# Mutating a minibinder against a ZAD domain-containing protein

The target is a ZAD domain-containing protein from Parnassius mnemosyne.

Target sequence: MAYFSEICRICLCDNVRMYVLKKTGLENLYKTLTNSFMDEDEEPIIICFTCHARLIRCRTLQQQAIESNAILEQLLAGGSMVLSVPSIKTYKSPS

Starting binder: PDEEERQEEKAERLIYFFRFFNRAMNKLLEALGDDNAEARRLARQIKAVIAETIELVEQMDPRAKALIEEFRDLFFQLRAVLQRSQ

Structure prediction before any mutation:
């Protein structure tokens, strides 16, 4: 009779490809972005393909920021994650 | 039969989606003070549209689609009002 579509929790669009948030591996990122505590709800959160792609890009940026900050913190603490090139095994060290 | 089950599942998810938003509107109305009359008016309108939408979805009535569009429009208006208040 009627053909209904799910509605994206983020942008409220319909009639496009949808994902169940829990099944995407992005639920923790979503909780962080919304500053929300998600109880064990009966209802799955549904997101559209566009918001799914945006969340993936957000995760990539988040990981990049974490990695860059970790390097900077080690350098500022007087440690080095990267040894100088002479300290990194060169094949032609005279004995 | 698989198509009918999928449509019933989608209808159920829609009803829960709108019930969730109705609870959110109730919380918003509790939090808004008297100085947010426009936001309060929009929240009440959204609740009314939600109630009618749920009724039509339960009947599998395609007129629900127009109400979903109205819900979206009202919600974006509400969001704009709330952002203007920051």
């Amino acid at each position: 009779m009627a053909y209904f579509s799910e509605i994206c929790r983020i942008c409220l669009c319909d009639n496009v490809r949808m994902y169940v948030l829990k099944k995407t591996g992005l639920e923790n990122l979503y909780k962080t972005l919304t500053n929300s505590f998600m109880d064990e709800d009966e209802e799955p959160i549904i997101i559209c393909f566009t918001c799914h792609a945006r969340l993936i890009r957000c995760r990539t940026l988040q990981q990049q920021a974490i990695e860059s900050n970790a390097i900077l913190e080690q350098l500022l603490a007087g440690g080095s994650m990267v040894l100088s090139v002479p300290s990194i095994k060169t094949y032609k060290s005279p004995s | 039969p698989d198509e009918e089950e999928r449509q019933e599942e989608k209808a159920e998810r829609l009803i829960y989606f709108f019930r969730f938003f109705n609870r959110a509107m109730n919380k918003l109305l509790e939090a808004l003070g008297d100085d947010n009359a426009e936001a309060r008016r929009l929240a009440r309108q959204i609740k009314a549209v939600i109630a009618e939408t749920i009724e039509l979805v339960e009947q599998m009535d395609p007129r629900a689609k127009a109400l979903i569009e109205e819900f979206r429009d009202l919600f974006f208006q509400l969001r704009a009002v709330l952002q203007r208040s920051q």

All structures and outcomes here are computed predictions, and none comes from a measurement.

## Variant 1

Q: Is the binder's K10V and L14Q pair predicted to affect binding at all?

A: Yes, it weakens predicted binding greatly. In the parent sequence, K10 and L14 in helix 1 pack against target E6 and target F4 and I7, respectively. The variant has no reliable pose. A polar glutamine may suit that hydrophobic patch poorly, but either mutation could be responsible.

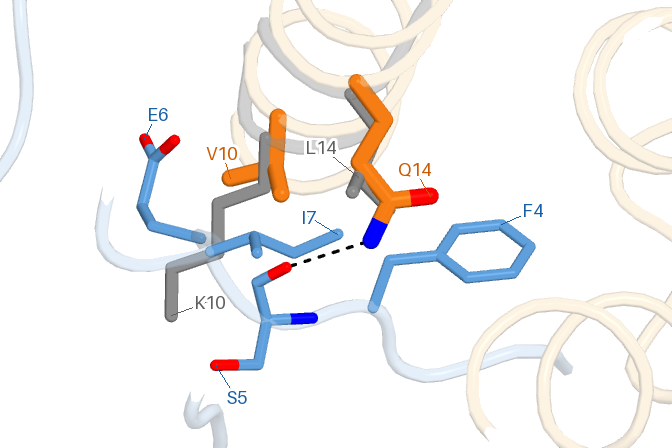
K10V and L14Q beside target F4, S5, E6 and I7, with old side chains gray, new ones orange and target residues blue. Here and below, any dashes link polar atoms that lie close in one sampled model; only those that persist from model to model count as bonds in the text.

## Variant 2

Q: Does F17M in helix 1 strengthen the modelled binding?

A: No, modelled binding gets much weaker. Binder F17 rests against target I7 and L12, and with methionine the complex cannot be placed confidently. A flexible hydrophobic chain apparently cannot replace the flat, rigid ring.

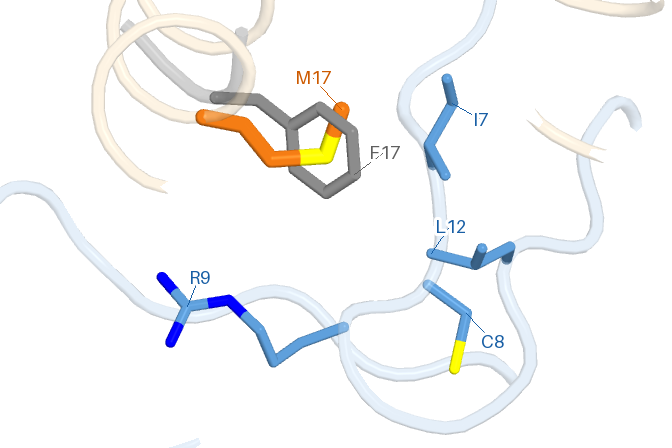
F17M beside target I7, C8, R9 and L12.

## Variant 3

Q: Are Y16F and D61W together expected to enhance or reduce affinity?

A: They are expected to reduce it sharply. Binder Y16 packs on target E43, while loop residue D61 only grazes target A2 and F4. No dependable pose emerges, so the lost hydroxyl cannot be judged apart from the bulky new tryptophan.

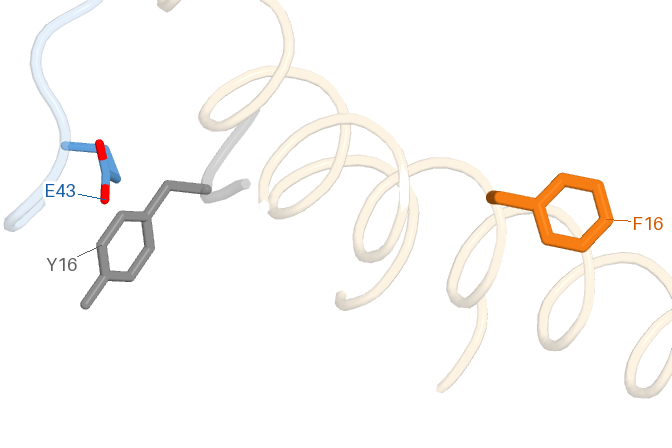
Y16F overlaid on the parent's pose, near target E43.

## Variant 4

Q: Would you call A64I in helix 3 a predicted gain or loss for binding?

A: Seemingly a large loss. Binder A64 sits against target F4, as do L14, V57, M60 and K65. The variant's pose is uncertain, but a branched isoleucine plausibly crowds the space that ring needs.

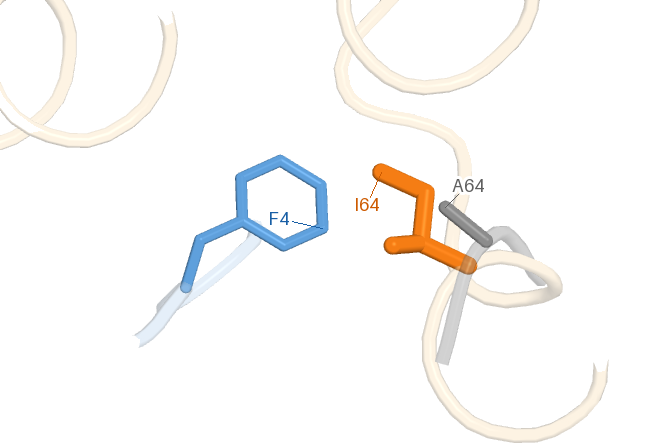
A64I overlaid on the parent's pose, near target F4.

## Variant 5

Q: Does R13Q in helix 1 do anything to predicted binding?

A: Not really, it is neutral. Binder R13 forms a salt bridge with target E6, whereas glutamine merely brushes target E6, P44 and I46. Binder K10 and A11 gain packing on target F4, and K65 shifts its packing from F4 to Y3. The salt bridge seems dispensable here.

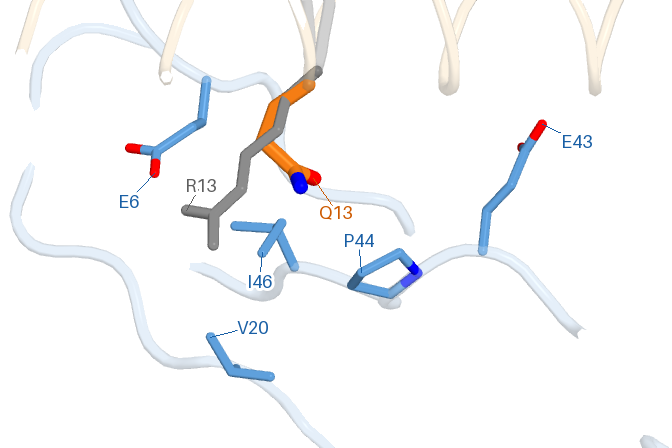
R13Q beside target E6, V20, E43, P44 and I46.

## Variant 6

Q: Do R13V and L14K strengthen binding in the model?

A: No, modelled binding gets far weaker, and no trustworthy pose remains. Since losing R13's salt bridge is tolerated in variant 5, suspicion falls on placing a charged lysine against hydrophobic target F4 and I7. Valine, a poor helix former, may also contribute.

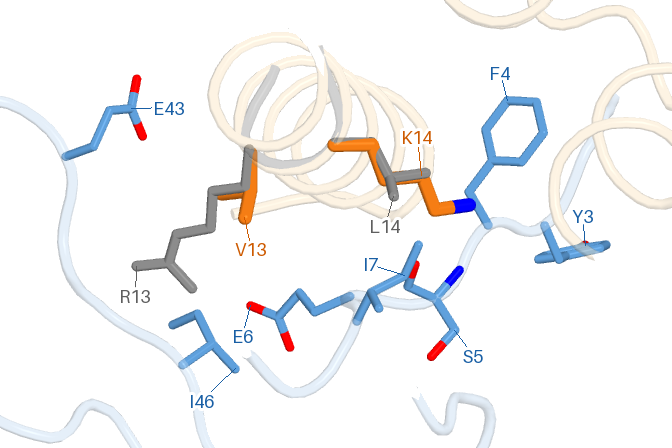
R13V and L14K overlaid on the parent's pose, near target F4, E6 and I7.

## Variant 7

Q: Is combining Y16H and F21Y in helix 1 expected to raise or lower affinity?

A: It is expected to do neither. Binder H16 keeps the packing on target E43, and Y21 adds a faint touch of target R9 to an already faint one of L12. Elsewhere, binder A11 gains packing on target F4, while K10 and K65 lose theirs on E6 and F4.

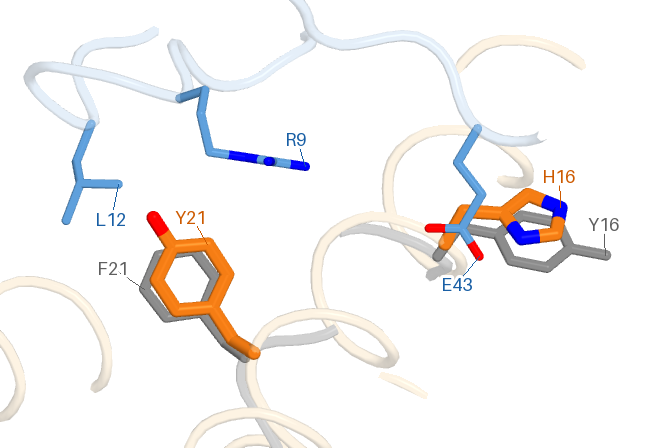
Y16H and F21Y beside target R9, L12 and E43.

## Variant 8

Q: Are R72K and F75L in helix 3 a gain or a loss for predicted binding?

A: Seemingly a wash. Like arginine, binder K72 packs on target L12, hydrogen-bonds to its backbone and forms a salt bridge with target D14. Binder L75 takes over F75's packing on L12. Preserving the charge and hydrophobicity appears sufficient, and the parent sequence stays.

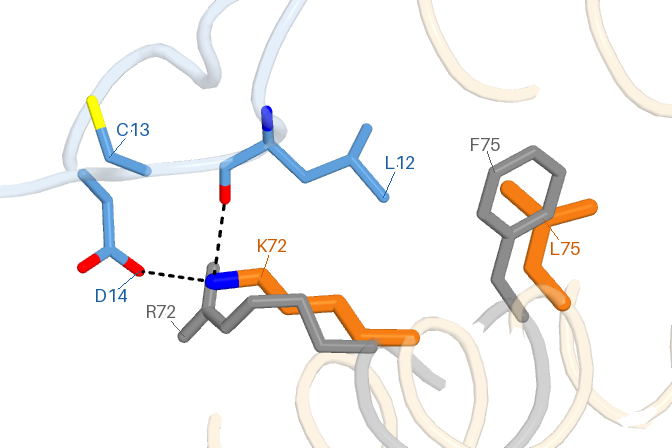
R72K and F75L beside target L12, C13 and D14.

## Variant 9

Q: Do Y16G and F75Y change the computed binding at all?

A: Yes, they strengthen computed binding, and both enter the parent sequence. Binder G16 gives up nearly all contact with target E43, while Y75 keeps a ring on target L12. Bulk at position 16 seems unnecessary, but these contacts neither explain the gain nor show which mutation supplies it.

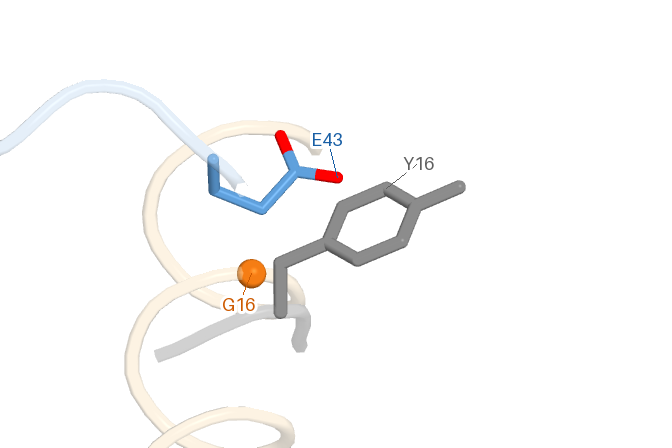
Y16G near target E43.

## Variant 10

Q: Do F20M and F21Y in helix 1 tighten predicted binding?

A: No, predicted binding gets weaker. Binder M20 still packs on target R9, but lacks a ring to lay against the arginine. Binder F21 packs on target L12 in this parent, and Y21 scarcely reaches it. Either change could matter.

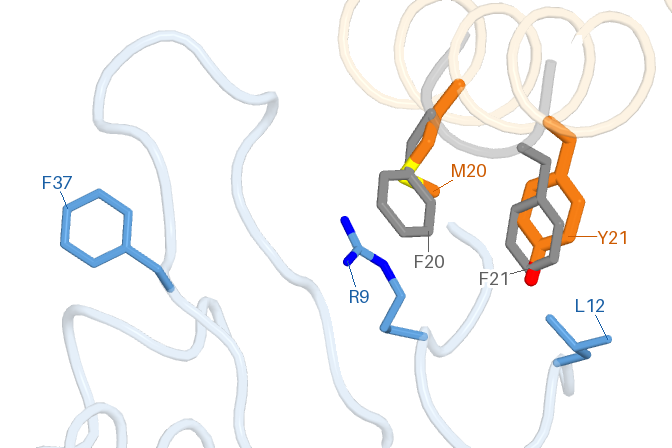
F20M and F21Y beside target R9, L12 and F37.

## Variant 11

Q: Are A24Q and F71W expected to be affinity-enhancing or affinity-reducing?

A: They are expected to be enhancing, and both join the parent sequence. In helix 3, binder F71 hardly meets target L12, whereas the larger W71 packs on both I7 and L12, though binder F76 loses its L12 contact. Position 24 makes no lasting target contact either way, so tryptophan is the likelier cause, although it is not tested alone.

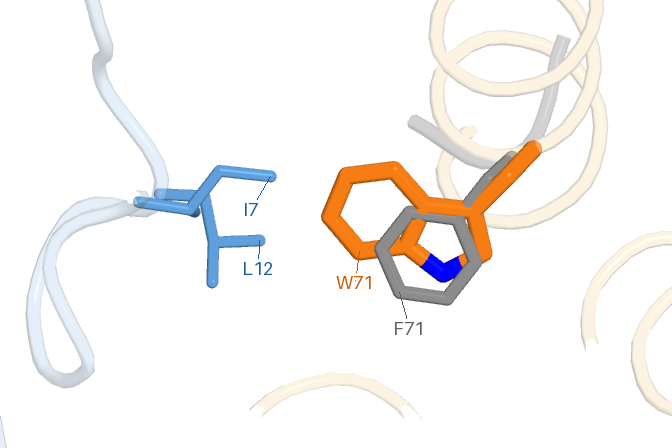
F71W beside target I7 and L12.

## Variant 12

Q: In your view, is F20Y a predicted gain or loss for binding?

A: Seemingly neither, so F20 stays. Both binder rings pack on target R9. Aromatic faces pair well with arginine, and the extra hydroxyl appears to add little.

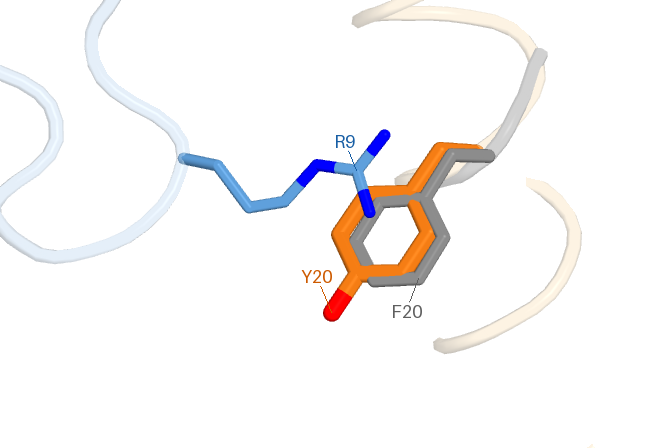
F20Y beside target R9.

## Variant 13

Q: Do R13H and V57L have any effect on modelled binding?

A: Yes, they weaken it in the model. Binder H13 keeps packing on target E6 and I46, trading the salt bridge for a hydrogen bond to target I7's backbone. In helix 2, L57 still meets target F4. Binder K10 and A11 gain contact with F4, but P62 leaves target A2, A64 leaves F4, and K65 loses its backbone bond to target Y3. The larger leucine may displace this segment.

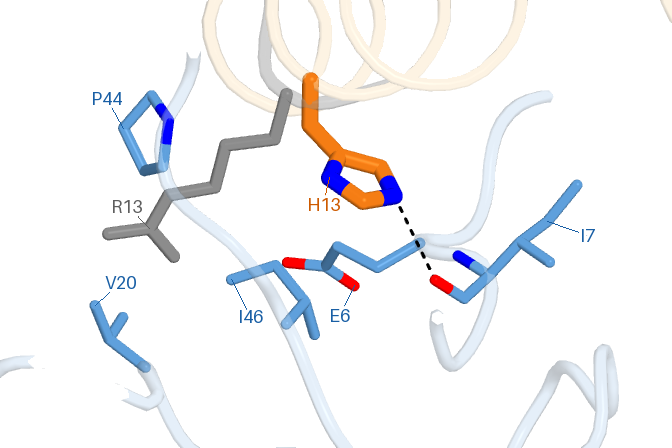
R13H beside target E6, I7, V20, P44 and I46.

## Variant 14

Q: Do L14Q and A64V strengthen the predicted binding?

A: No, predicted binding weakens. Binder Q14 keeps target F4 and hydrogen-bonds to target S5's backbone, but abandons I7. Binder V64 still packs on F4, joined by K10 and A11, while K65 loses both F4 and its bond to target Y3. Lost hydrophobic contact and crowding are both plausible causes.

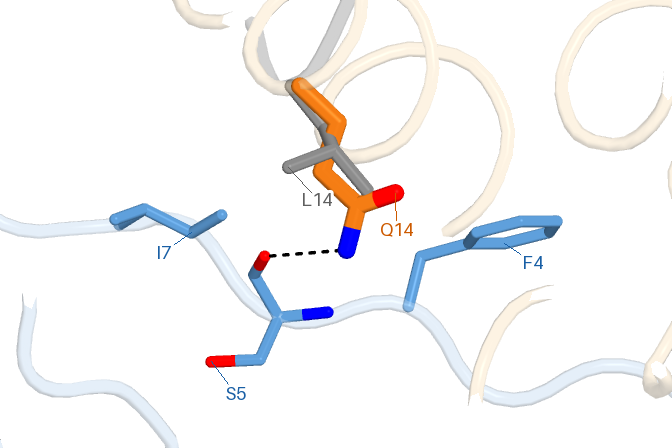
L14Q beside target F4, S5 and I7.

## Variant 15

Q: Is F21H expected to enhance or reduce affinity?

A: It is expected to enhance it, and H21 is carried forward. In this parent, binder F21 has no consistent target contact, and histidine only skims target L12. Binder F76 regains L12 as W71 loses target I7. A smaller polar ring may let its neighbours settle differently, but the contacts offer no clear explanation.

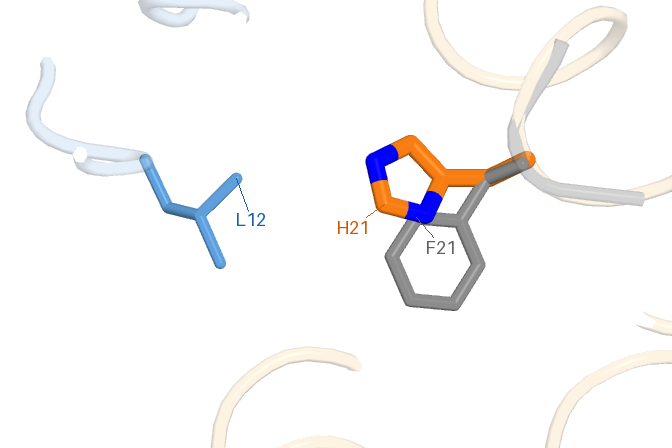
F21H near target L12.

## Variant 16

Q: Would you judge E4T and R13E in helix 1 a gain or a loss for computed binding?

A: Seemingly a heavy loss. Binder T4 drops E4's packing on target M1. Binder E13 packs on target P44 and I46, but puts a negative charge beside target E6, the former salt-bridge partner. Since glutamine is tolerated here, repulsion is a reasonable suspect, though E4T may share the blame.

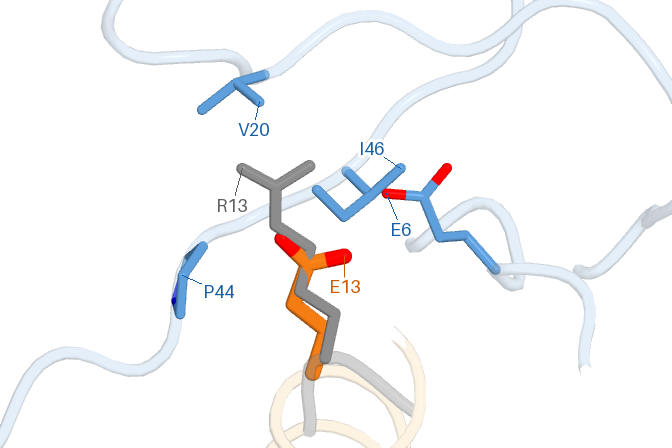
R13E beside target E6, V20, P44 and I46.

## Variant 17

Q: Does F17W make any difference to predicted binding?

A: Yes, it weakens predicted binding severely. Binder W17 retains target I7 and L12 and also reaches R9, so more contact is no guarantee of improvement. Together with F17M, this suggests a site closely matched to phenylalanine's size and shape.

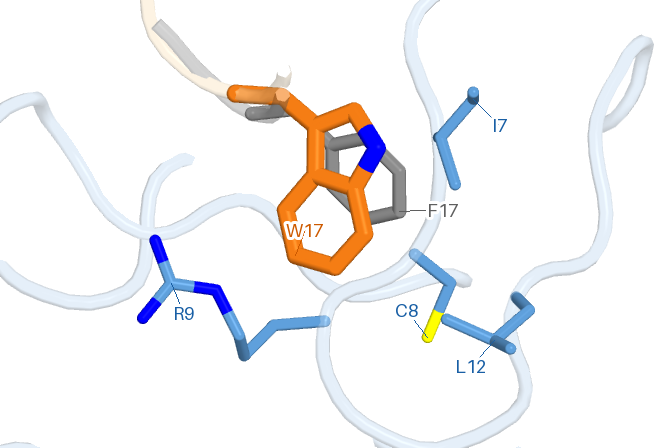
F17W beside target I7, C8, R9 and L12.

## Variant 18

Q: Do R23N and K65E strengthen the computed binding?

A: No, computed binding gets much weaker. In helix 1, binder R23 forms salt bridges with target D41 and E43. In helix 3, K65 packs on target F4 and hydrogen-bonds to Y3's backbone. Neither replacement holds a stable contact, and binder E4 also loses target M1. Glutamate cannot donate lysine's hydrogen bond, but the two losses cannot be weighed separately.

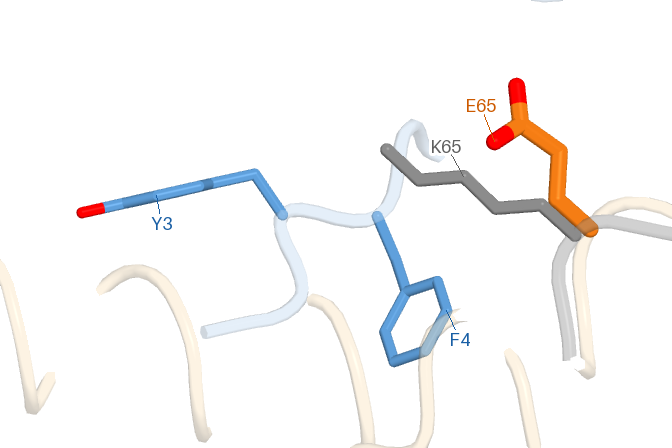
K65E near target Y3 and F4.

## What this target wants

The best design is variant 15, carrying Y16G, F21H, A24Q, F71W and F75Y. It has a confidently modelled interface and is predicted to bind far better than the start.

Final binder: PDEEERQEEKAERLIGFFRFHNRQMNKLLEALGDDNAEARRLARQIKAVIAETIELVEQMDPRAKALIEEWRDLYFQLRAVLQRSQ

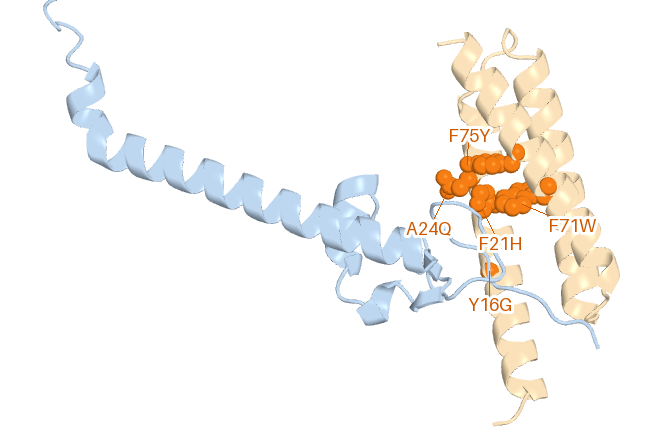
The whole final complex, with the target pale blue, the binder pale orange and side chains that differ from the start as orange spheres.

The predictions favor a close hydrophobic fit around the target's N-terminal loop. Target F4 is enclosed by binder L14, V57, M60, A64 and K65, with small alanine preferred at 64. Target I7 meets binder L14, F17 and F18, and phenylalanine is the best residue tried at 17. Target L12 meets binder F17, W71, Y75 and F76, with leucine also tolerated at 75 alongside R72K.

Around this core, the predictions favor an aromatic ring at binder 20 against target R9, histidine at 21, and arginine or lysine at 72 for target D14. They also support keeping binder R23 for target D41 and E43, and K65 for target Y3's backbone. Binder 13 accepts arginine or glutamine, and 16 can be as small as glycine.

The changes to avoid are replacing F17 with methionine or tryptophan and adding bulk at 64. On the less certain evidence of paired mutations, the predictions also disfavor polar or charged residues at 14, glutamate at 13 or 65, and removing the charge at 23.